Mutations in a minibinder against a Methanomicrobia CoA-binding domain-containing protein

The target is a CoA-binding domain-containing protein from Methanomicrobia, possibly represented here by a single domain.

Target sequence: MTELEQEKFWNYDNFVVITDKTKPAMKLTIKELGNRNKNINVVDLSDKPDPDTLKNISDIPDGMENAVIGTTKYNPADFINTLQDKGVKRVWVHWRTSTPELDEASRKSEMEFITDKCPMMYMGSPFSIHGLHRSIAKLTGKY

The site is made of helices and adjoining loops, and faces a 64-residue minibinder with two helices.

Starting binder sequence: SDNMTPDEKMAKLDRLMAEAARLEKELAEVEEKGPSPENKKRAREIRKALIKVYIDIWLLVILH

Computed backbone of the complex, before any changes:
């Protein structure tokens, strides 16, 4: 997958974010997708899920085009069959979330995978290296 | 991470994001007032604080 395709992932409209609240980047990703008025469903697998979240991956509605996975306590390979059955087309596996089992499953899946990349580096957010550089230049170049 | 629980990391992120939002609002207000020497000084102070907050958020994201 090319660098341009990794950026295009964020131009779709319908996202499910799967988190266990151990990856700060997932919270920033959810906020940024909301700022862009995307259709978002959050699966919260933490011990104390937020009230307005889905509690199980089986609860994901049909029509979510893209999934974003950022967990520490779960093997993302365990989610693949359910995501495919729900009609997910593209899966982003956050930095340090991928496993050998996921790598194997991804080779057999019809879904497209982006693995071991932090969403914040590719969404054009202020928290990417490029976004931080632009923010610093903008803040220091005024006045 | 070895030195913070996930709950502590998320609480720190919440505080950093709230501080960034507060500073961004204040900066916009100062910049609306125009470029007096006092306003320019205040804007520089806010920008310096924002840069520190953005760096802290970035470090939290890349280390976890």
């Amino acid at each position: 997958m090319t660098e341009l395709e990794q950026e295009k992932f964020w131009n779709y409209d319908n996202f499910v974010v799967i988190t266990d609240k151990t990856k700060p980047a997932m919270k920033l990703t959810i906020k940024e997708l909301g700022n862009r008025n995307k259709n978002i469903n959050v699966v919260d697998l933490s011990d104390k899920p937020d009230p307005d979240t889905l509690k199980n991956i089986s609860d994901i509605p049909d029509g979510m085009e893209n999934a974003v996975i950022g967990t520490t306590k779960y093997n993302p390979a365990d989610f693949i069959n359910t995501l495919q059955d729900k009609g997910v087309k593209r899966v982003w596996v956050h930095w340090r979330t991928s496993t050998p089992e996921l790598d194997e499953a991804s080779r057999k899946s019809e879904m497209e995978f982006i693995t071991d990349k932090c969403p914040m580096m590719y969404m054009g957010s202020p928290f990417s290296i490029h976004g931080l550089h632009r923010s610093i230049a903008k803040l220091t170049g005024k006045y | 991470s070895d030195n913070m629980t996930p709950d502590e990391k998320m609480a720190k992120l919440d505080r950093l994001m709230a501080e960034a939002a507060r500073l961004e609002k204040e900066l916009a207000e100062v910049e609306e007032k125009g470029p007096s020497p006092e306003n320019k000084k205040r804007a520089r102070e806010i920008r310096k604080a924002l840069i520190k907050v953005y760096i802290d958020i970035w470090l939290l994201v890349i280390l976890h």

Binder helix 1 lies along target P24, K27, L28 and K31, while helix 2 meets target A25, L28, F127, L132, S135 and L139. All structures and effects on binding are computational judgments drawn from predicted interfaces, not measurements. Each mutant is made from and compared with the template, the best design so far, and mutations are carried forward only where stated.

Mutant 1. E24Q replaces a helix 1 glutamate that has no persistent contact with the target. The predicted consequence for complex formation is negligible. The glutamine also finds no partner, which suggests that this charge matters little to the interface.

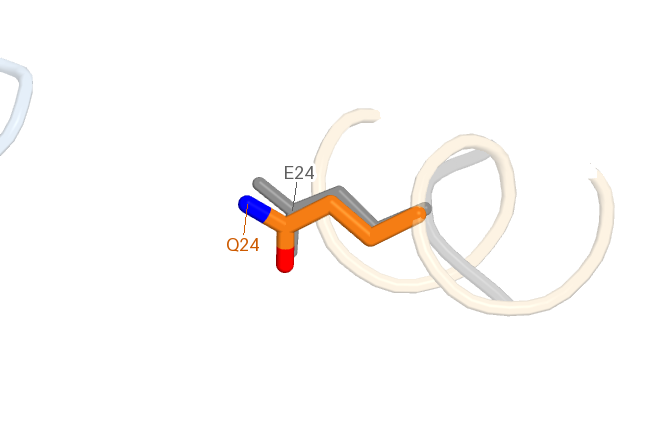
E24Q, with the old side chain gray and the new one orange; target residues, blue in close-ups, are too distant to appear here. Only one of the repeated predictions is pictured each time, with dashes for its possible hydrogen bonds; the text follows the consensus of the predictions, so the two can differ.

Mutant 2. V61P replaces a helix 2 valine that rests against target A25 and L28. With proline introduced, predicted affinity falls. The binder can no longer be placed reliably. Proline lacks a backbone amide hydrogen and may distort the helix where it meets the target.

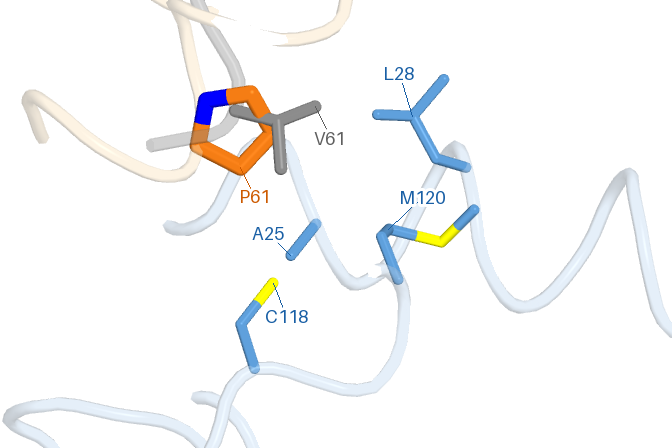
V61P with target A25, L28, C118 and M120.

Mutant 3. Y54F/W58M alters two helix 2 aromatics, which contact target S135 and L132, respectively. All told, the mutant is predicted to bind about as well as the template. F54 meets target F127, M58 meets M121, F127 and L132, and binder K48 and I51 pick up target L139 and S135, respectively. One hydrophobic arrangement appears to substitute for another.

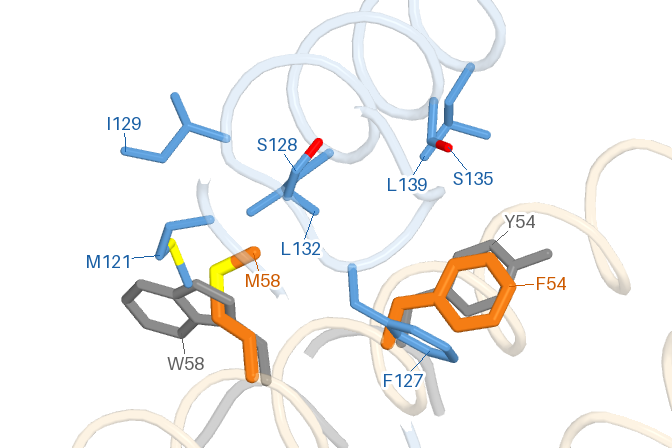
Y54F/W58M with target M121, F127, L132 and S135.

Mutant 4. D14T/L60Y replaces a helix 1 aspartate salt-bridged to target K27 and a helix 2 leucine that grazes target P24. Following these mutations, the modelled complex is far less stable. No dependable binding geometry emerges. Loss of the charge pair, crowding by tyrosine, or both could be responsible.

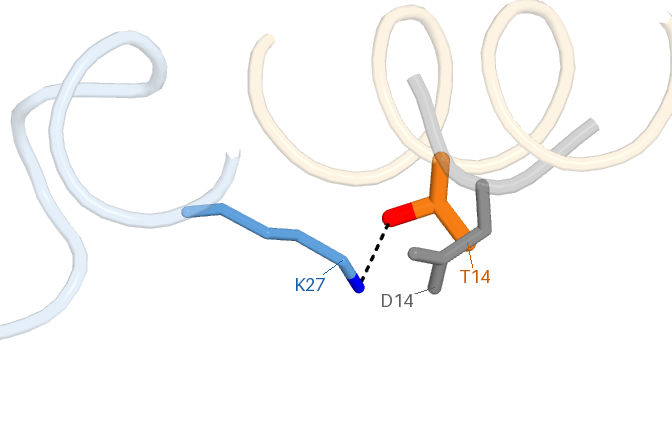
D14T with target K27.

Mutant 5. L27F/L50H changes a helix 1 leucine with no regular target partner and a helix 2 leucine that brushes target L139. The pair is predicted to be binding-neutral. Neither new side chain keeps hold of the target, so both positions seem peripheral.

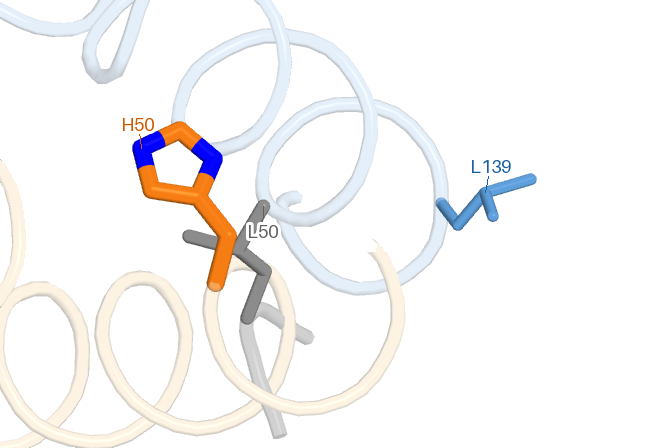
L50H with target L139.

Mutant 6. W58S removes the large helix 2 ring lying against target L132. The computed effect on complex formation is negligible. Serine contacts target H133 and the binder shifts position, a rearrangement that may compensate for the missing ring.

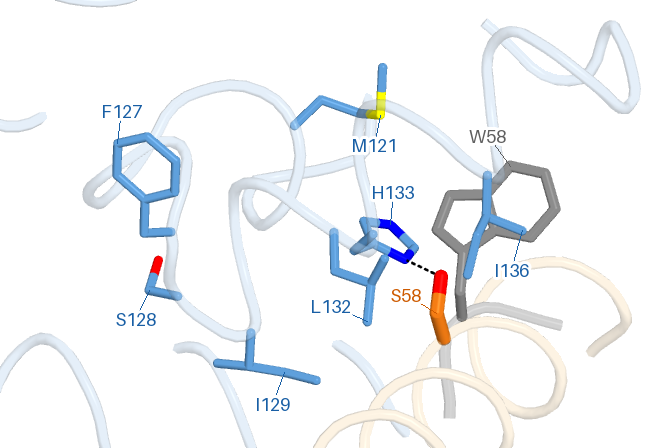
W58S with target M121, F127, L132 and H133.

Mutant 7. R47I/I62V changes two helix 2 residues: an arginine against target L139 and an isoleucine in marginal contact with target W95 and M121. With both introduced, predicted affinity holds steady. I47 meets target S135, K138, L139 and Y143, V62 skims W95, and binder R44 and I51 also gain contacts. Broader packing around this target helix apparently does not guarantee a benefit.

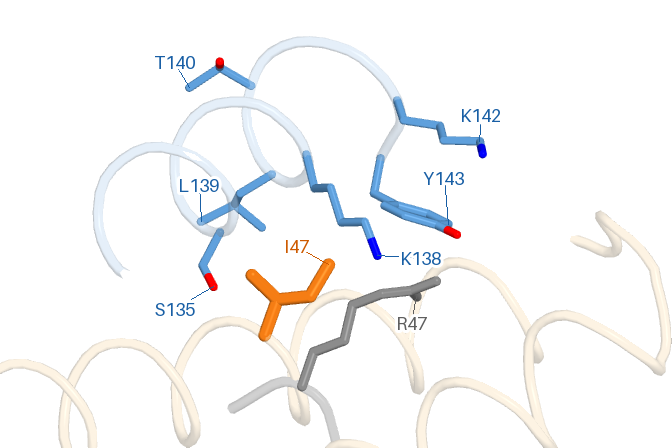
R47I with target S135, K138, L139 and Y143.

Mutant 8. P6L/D14W replaces, in helix 1, the proline touching target T22 and the aspartate paired with target K27. Overall, the mutant is predicted to bind far more weakly. Its placement is too uncertain to assign contacts. As in mutant 4, the loss of D14 is a plausible cause, but neither mutant isolates it.

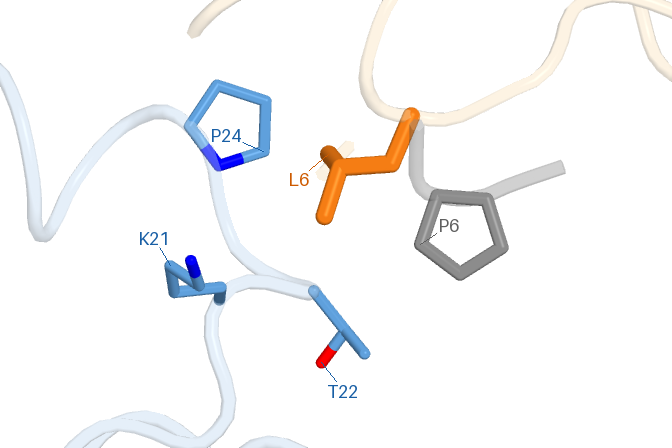
P6L with target K21, T22 and P24.

Mutant 9. A21D replaces a helix 1 alanine that makes no lasting target contact. Following this mutation, the modelled complex is more stable, and A21D enters the template. The aspartate forms a salt bridge with target K31. Elsewhere, binder Y54 gains target P126, while binder I62 settles against target W95 and makes a backbone hydrogen bond to R96. Pairing with the lysine probably helps seat the whole binder.

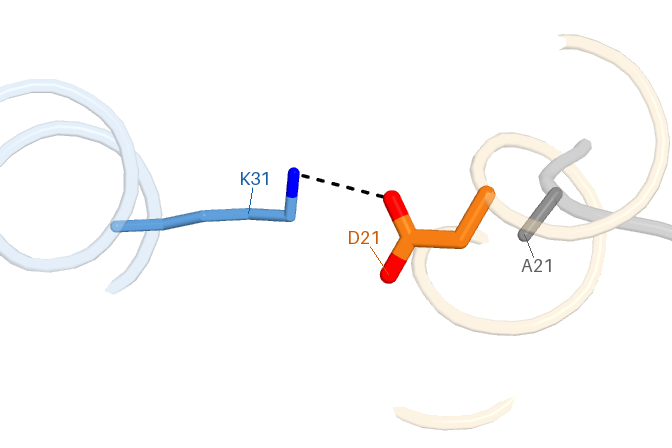
A21D with target K31.

Mutant 10. L60E/V61A changes neighbouring helix 2 residues that lie against target P24 and A25, respectively. The pair is a large predicted loss for binding. No reliable bound arrangement is found. A carboxylate beside a nonpolar proline and a shortened side chain at 61 could each undermine hydrophobic packing.

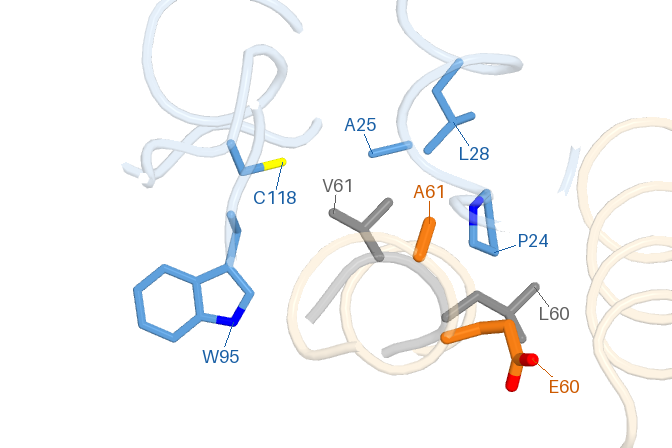
L60E/V61A with target P24, A25, L28 and W95.

Mutant 11. A20F enlarges a helix 1 alanine with no consistent target contact. The predicted consequence for complex formation is a loss. F20 reaches target F127, binder Y54 gains target L132 and a hydrogen bond to the P126 backbone, and binder W58 gains target M120. Binder I51 loses target I136, but the contacts do not clearly explain the decline.

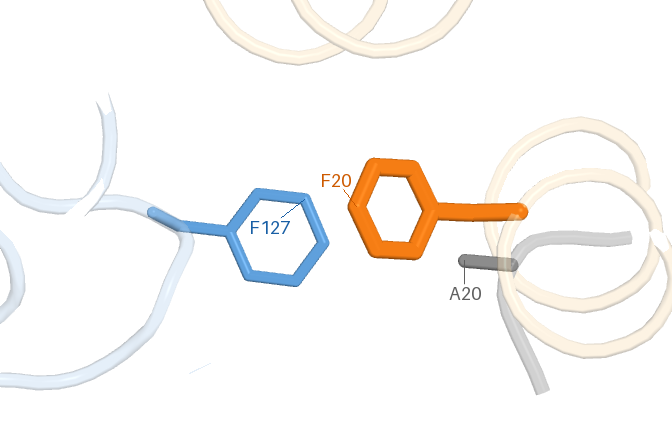
A20F with target F127.

Mutant 12. D21R reverses the charge of the helix 1 residue paired with target K31. With arginine introduced, predicted affinity falls sharply. Positive charges now sit close together, and binder I62 loses its contacts with target W95 and R96. The order of aspartate over alanine, and far over arginine, supports charge complementarity as the explanation.

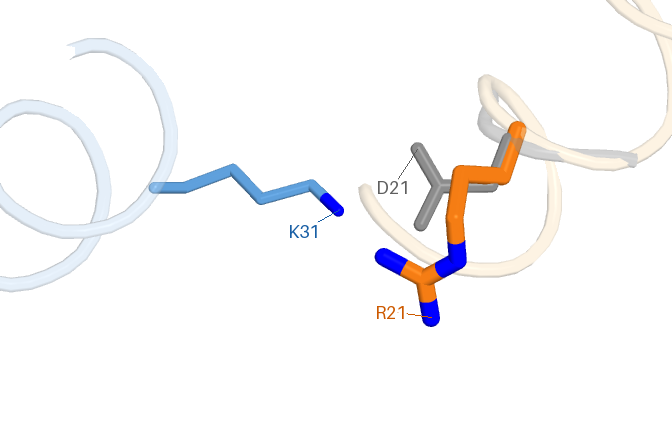
D21R with target K31.

Mutant 13. V61L lengthens the helix 2 side chain facing target A25. All told, the mutant is expected to bind more weakly. Leucine touches target P24, A25, L28 and M120, but backbone hydrogen bonds from binder I62 to target R96 and binder H64 to target K23 disappear. The extra bulk may push the binder's C-terminus out of place.

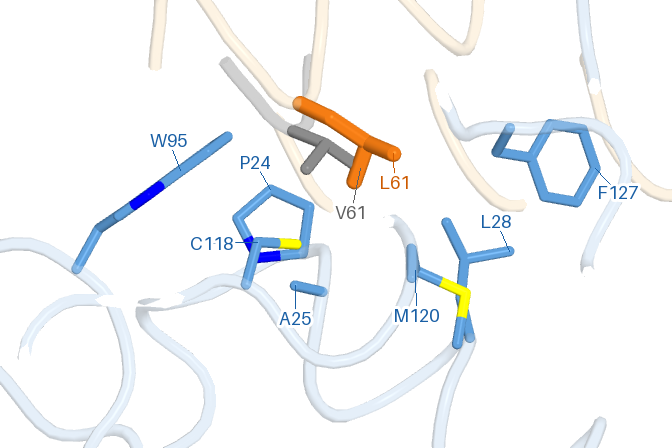
V61L with target P24, A25, L28 and M120.

Mutant 14. Y54F removes the hydroxyl from the helix 2 ring contacting target P126 and F127. Following this mutation, the modelled complex is about equally stable. Phenylalanine retains the contact with target F127, suggesting that the hydroxyl is dispensable in this template.

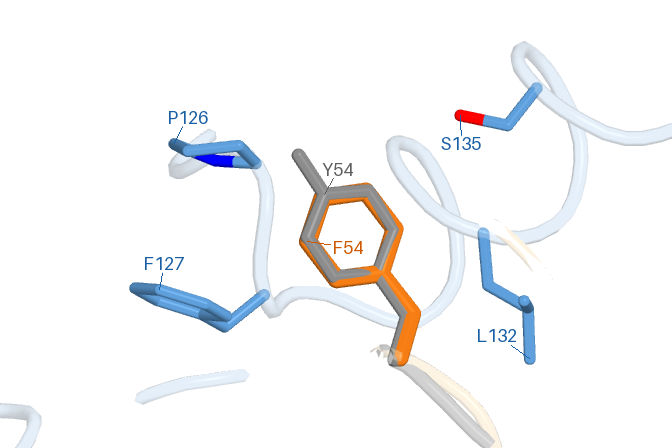
Y54F with target P126, F127, L132 and S135.

Mutant 15. K9V/A20F changes two helix 1 residues, neither in sustained contact with the target. The pair is a large predicted gain for binding, and both mutations enter the template. V9 lies against target P24, whereas F20 has no stable target partner. As in mutant 11, binder Y54 gains target L132, W58 gains target M120 and I51 loses target I136. Since A20F alone is unfavourable on the same template, the difference points to K9V, probably through added nonpolar cover for target P24. Whether V9 needs F20 is untested.

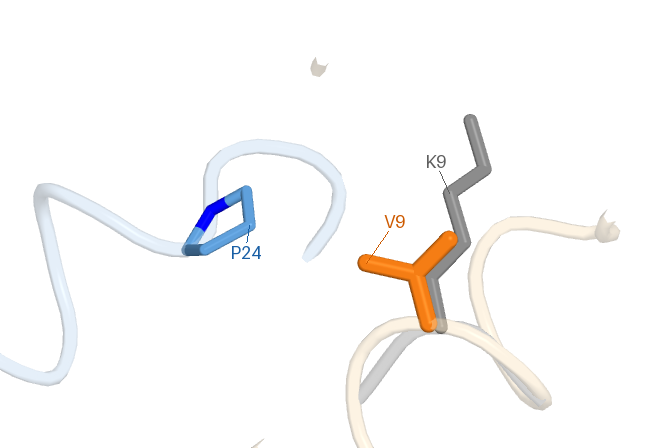
K9V with target P24.

Mutant 16. P6Q/L13R replaces, in helix 1, the proline against target T22 and the leucine nestled among target P24, K27 and L28. The predicted consequence for complex formation is a large loss. The binder has no trustworthy placement. Arginine would plausibly disrupt nonpolar packing and bring a like charge near target K27, although P6Q may contribute.

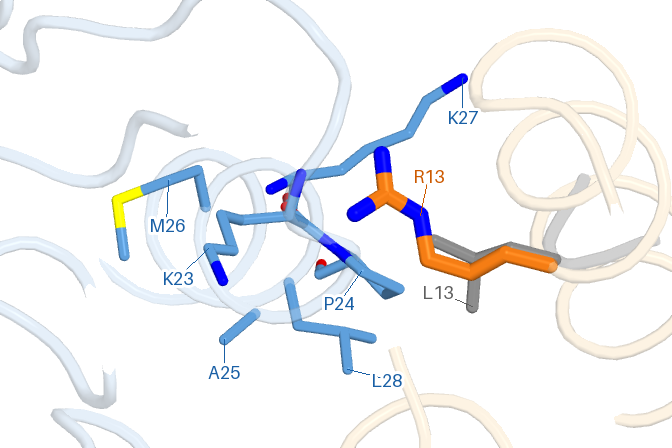
L13R, superimposed on the template's bound position, with target P24, K27 and L28.

The best design is mutant 15, which carries K9V/A20F/A21D relative to the start. Its interface is confidently modelled, and it is predicted to bind far better than the starting binder.

Final binder sequence: SDNMTPDEVMAKLDRLMAEFDRLEKELAEVEEKGPSPENKKRAREIRKALIKVYIDIWLLVILH

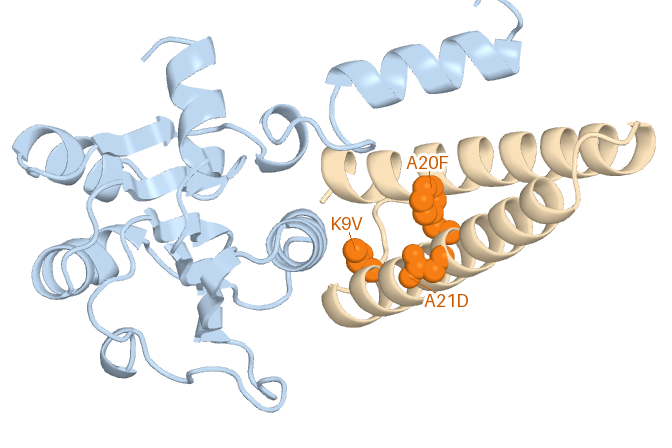
The final complex, with the target pale blue, the binder pale orange and the side chains of K9V/A20F/A21D as orange spheres.

The predictions favour a binder that covers target P24, A25 and L28 with nonpolar side chains and meets the adjacent lysines with acidic ones. Binder V9, M10, L13, M17, I57, L60 and V61 supply the cover, with valine preferred to leucine or proline at 61. Binder D21 pairs with target K31, and D14 with target K27, although the evidence for D14 comes only from double mutants. The backbone hydrogen bonds of binder I62 and H64 also appear worth preserving. Binder positions 54 and 58 engage the region around target F127 but are more permissive in earlier templates, accepting phenylalanine at 54 and even serine at 58.

The predictions disfavour a positive charge at binder position 21 and, less certainly, charged residues at 13 or 60 and removal of D14. Additional contacts alone are a poor guide, since several mutants gain them with no improvement in predicted binding.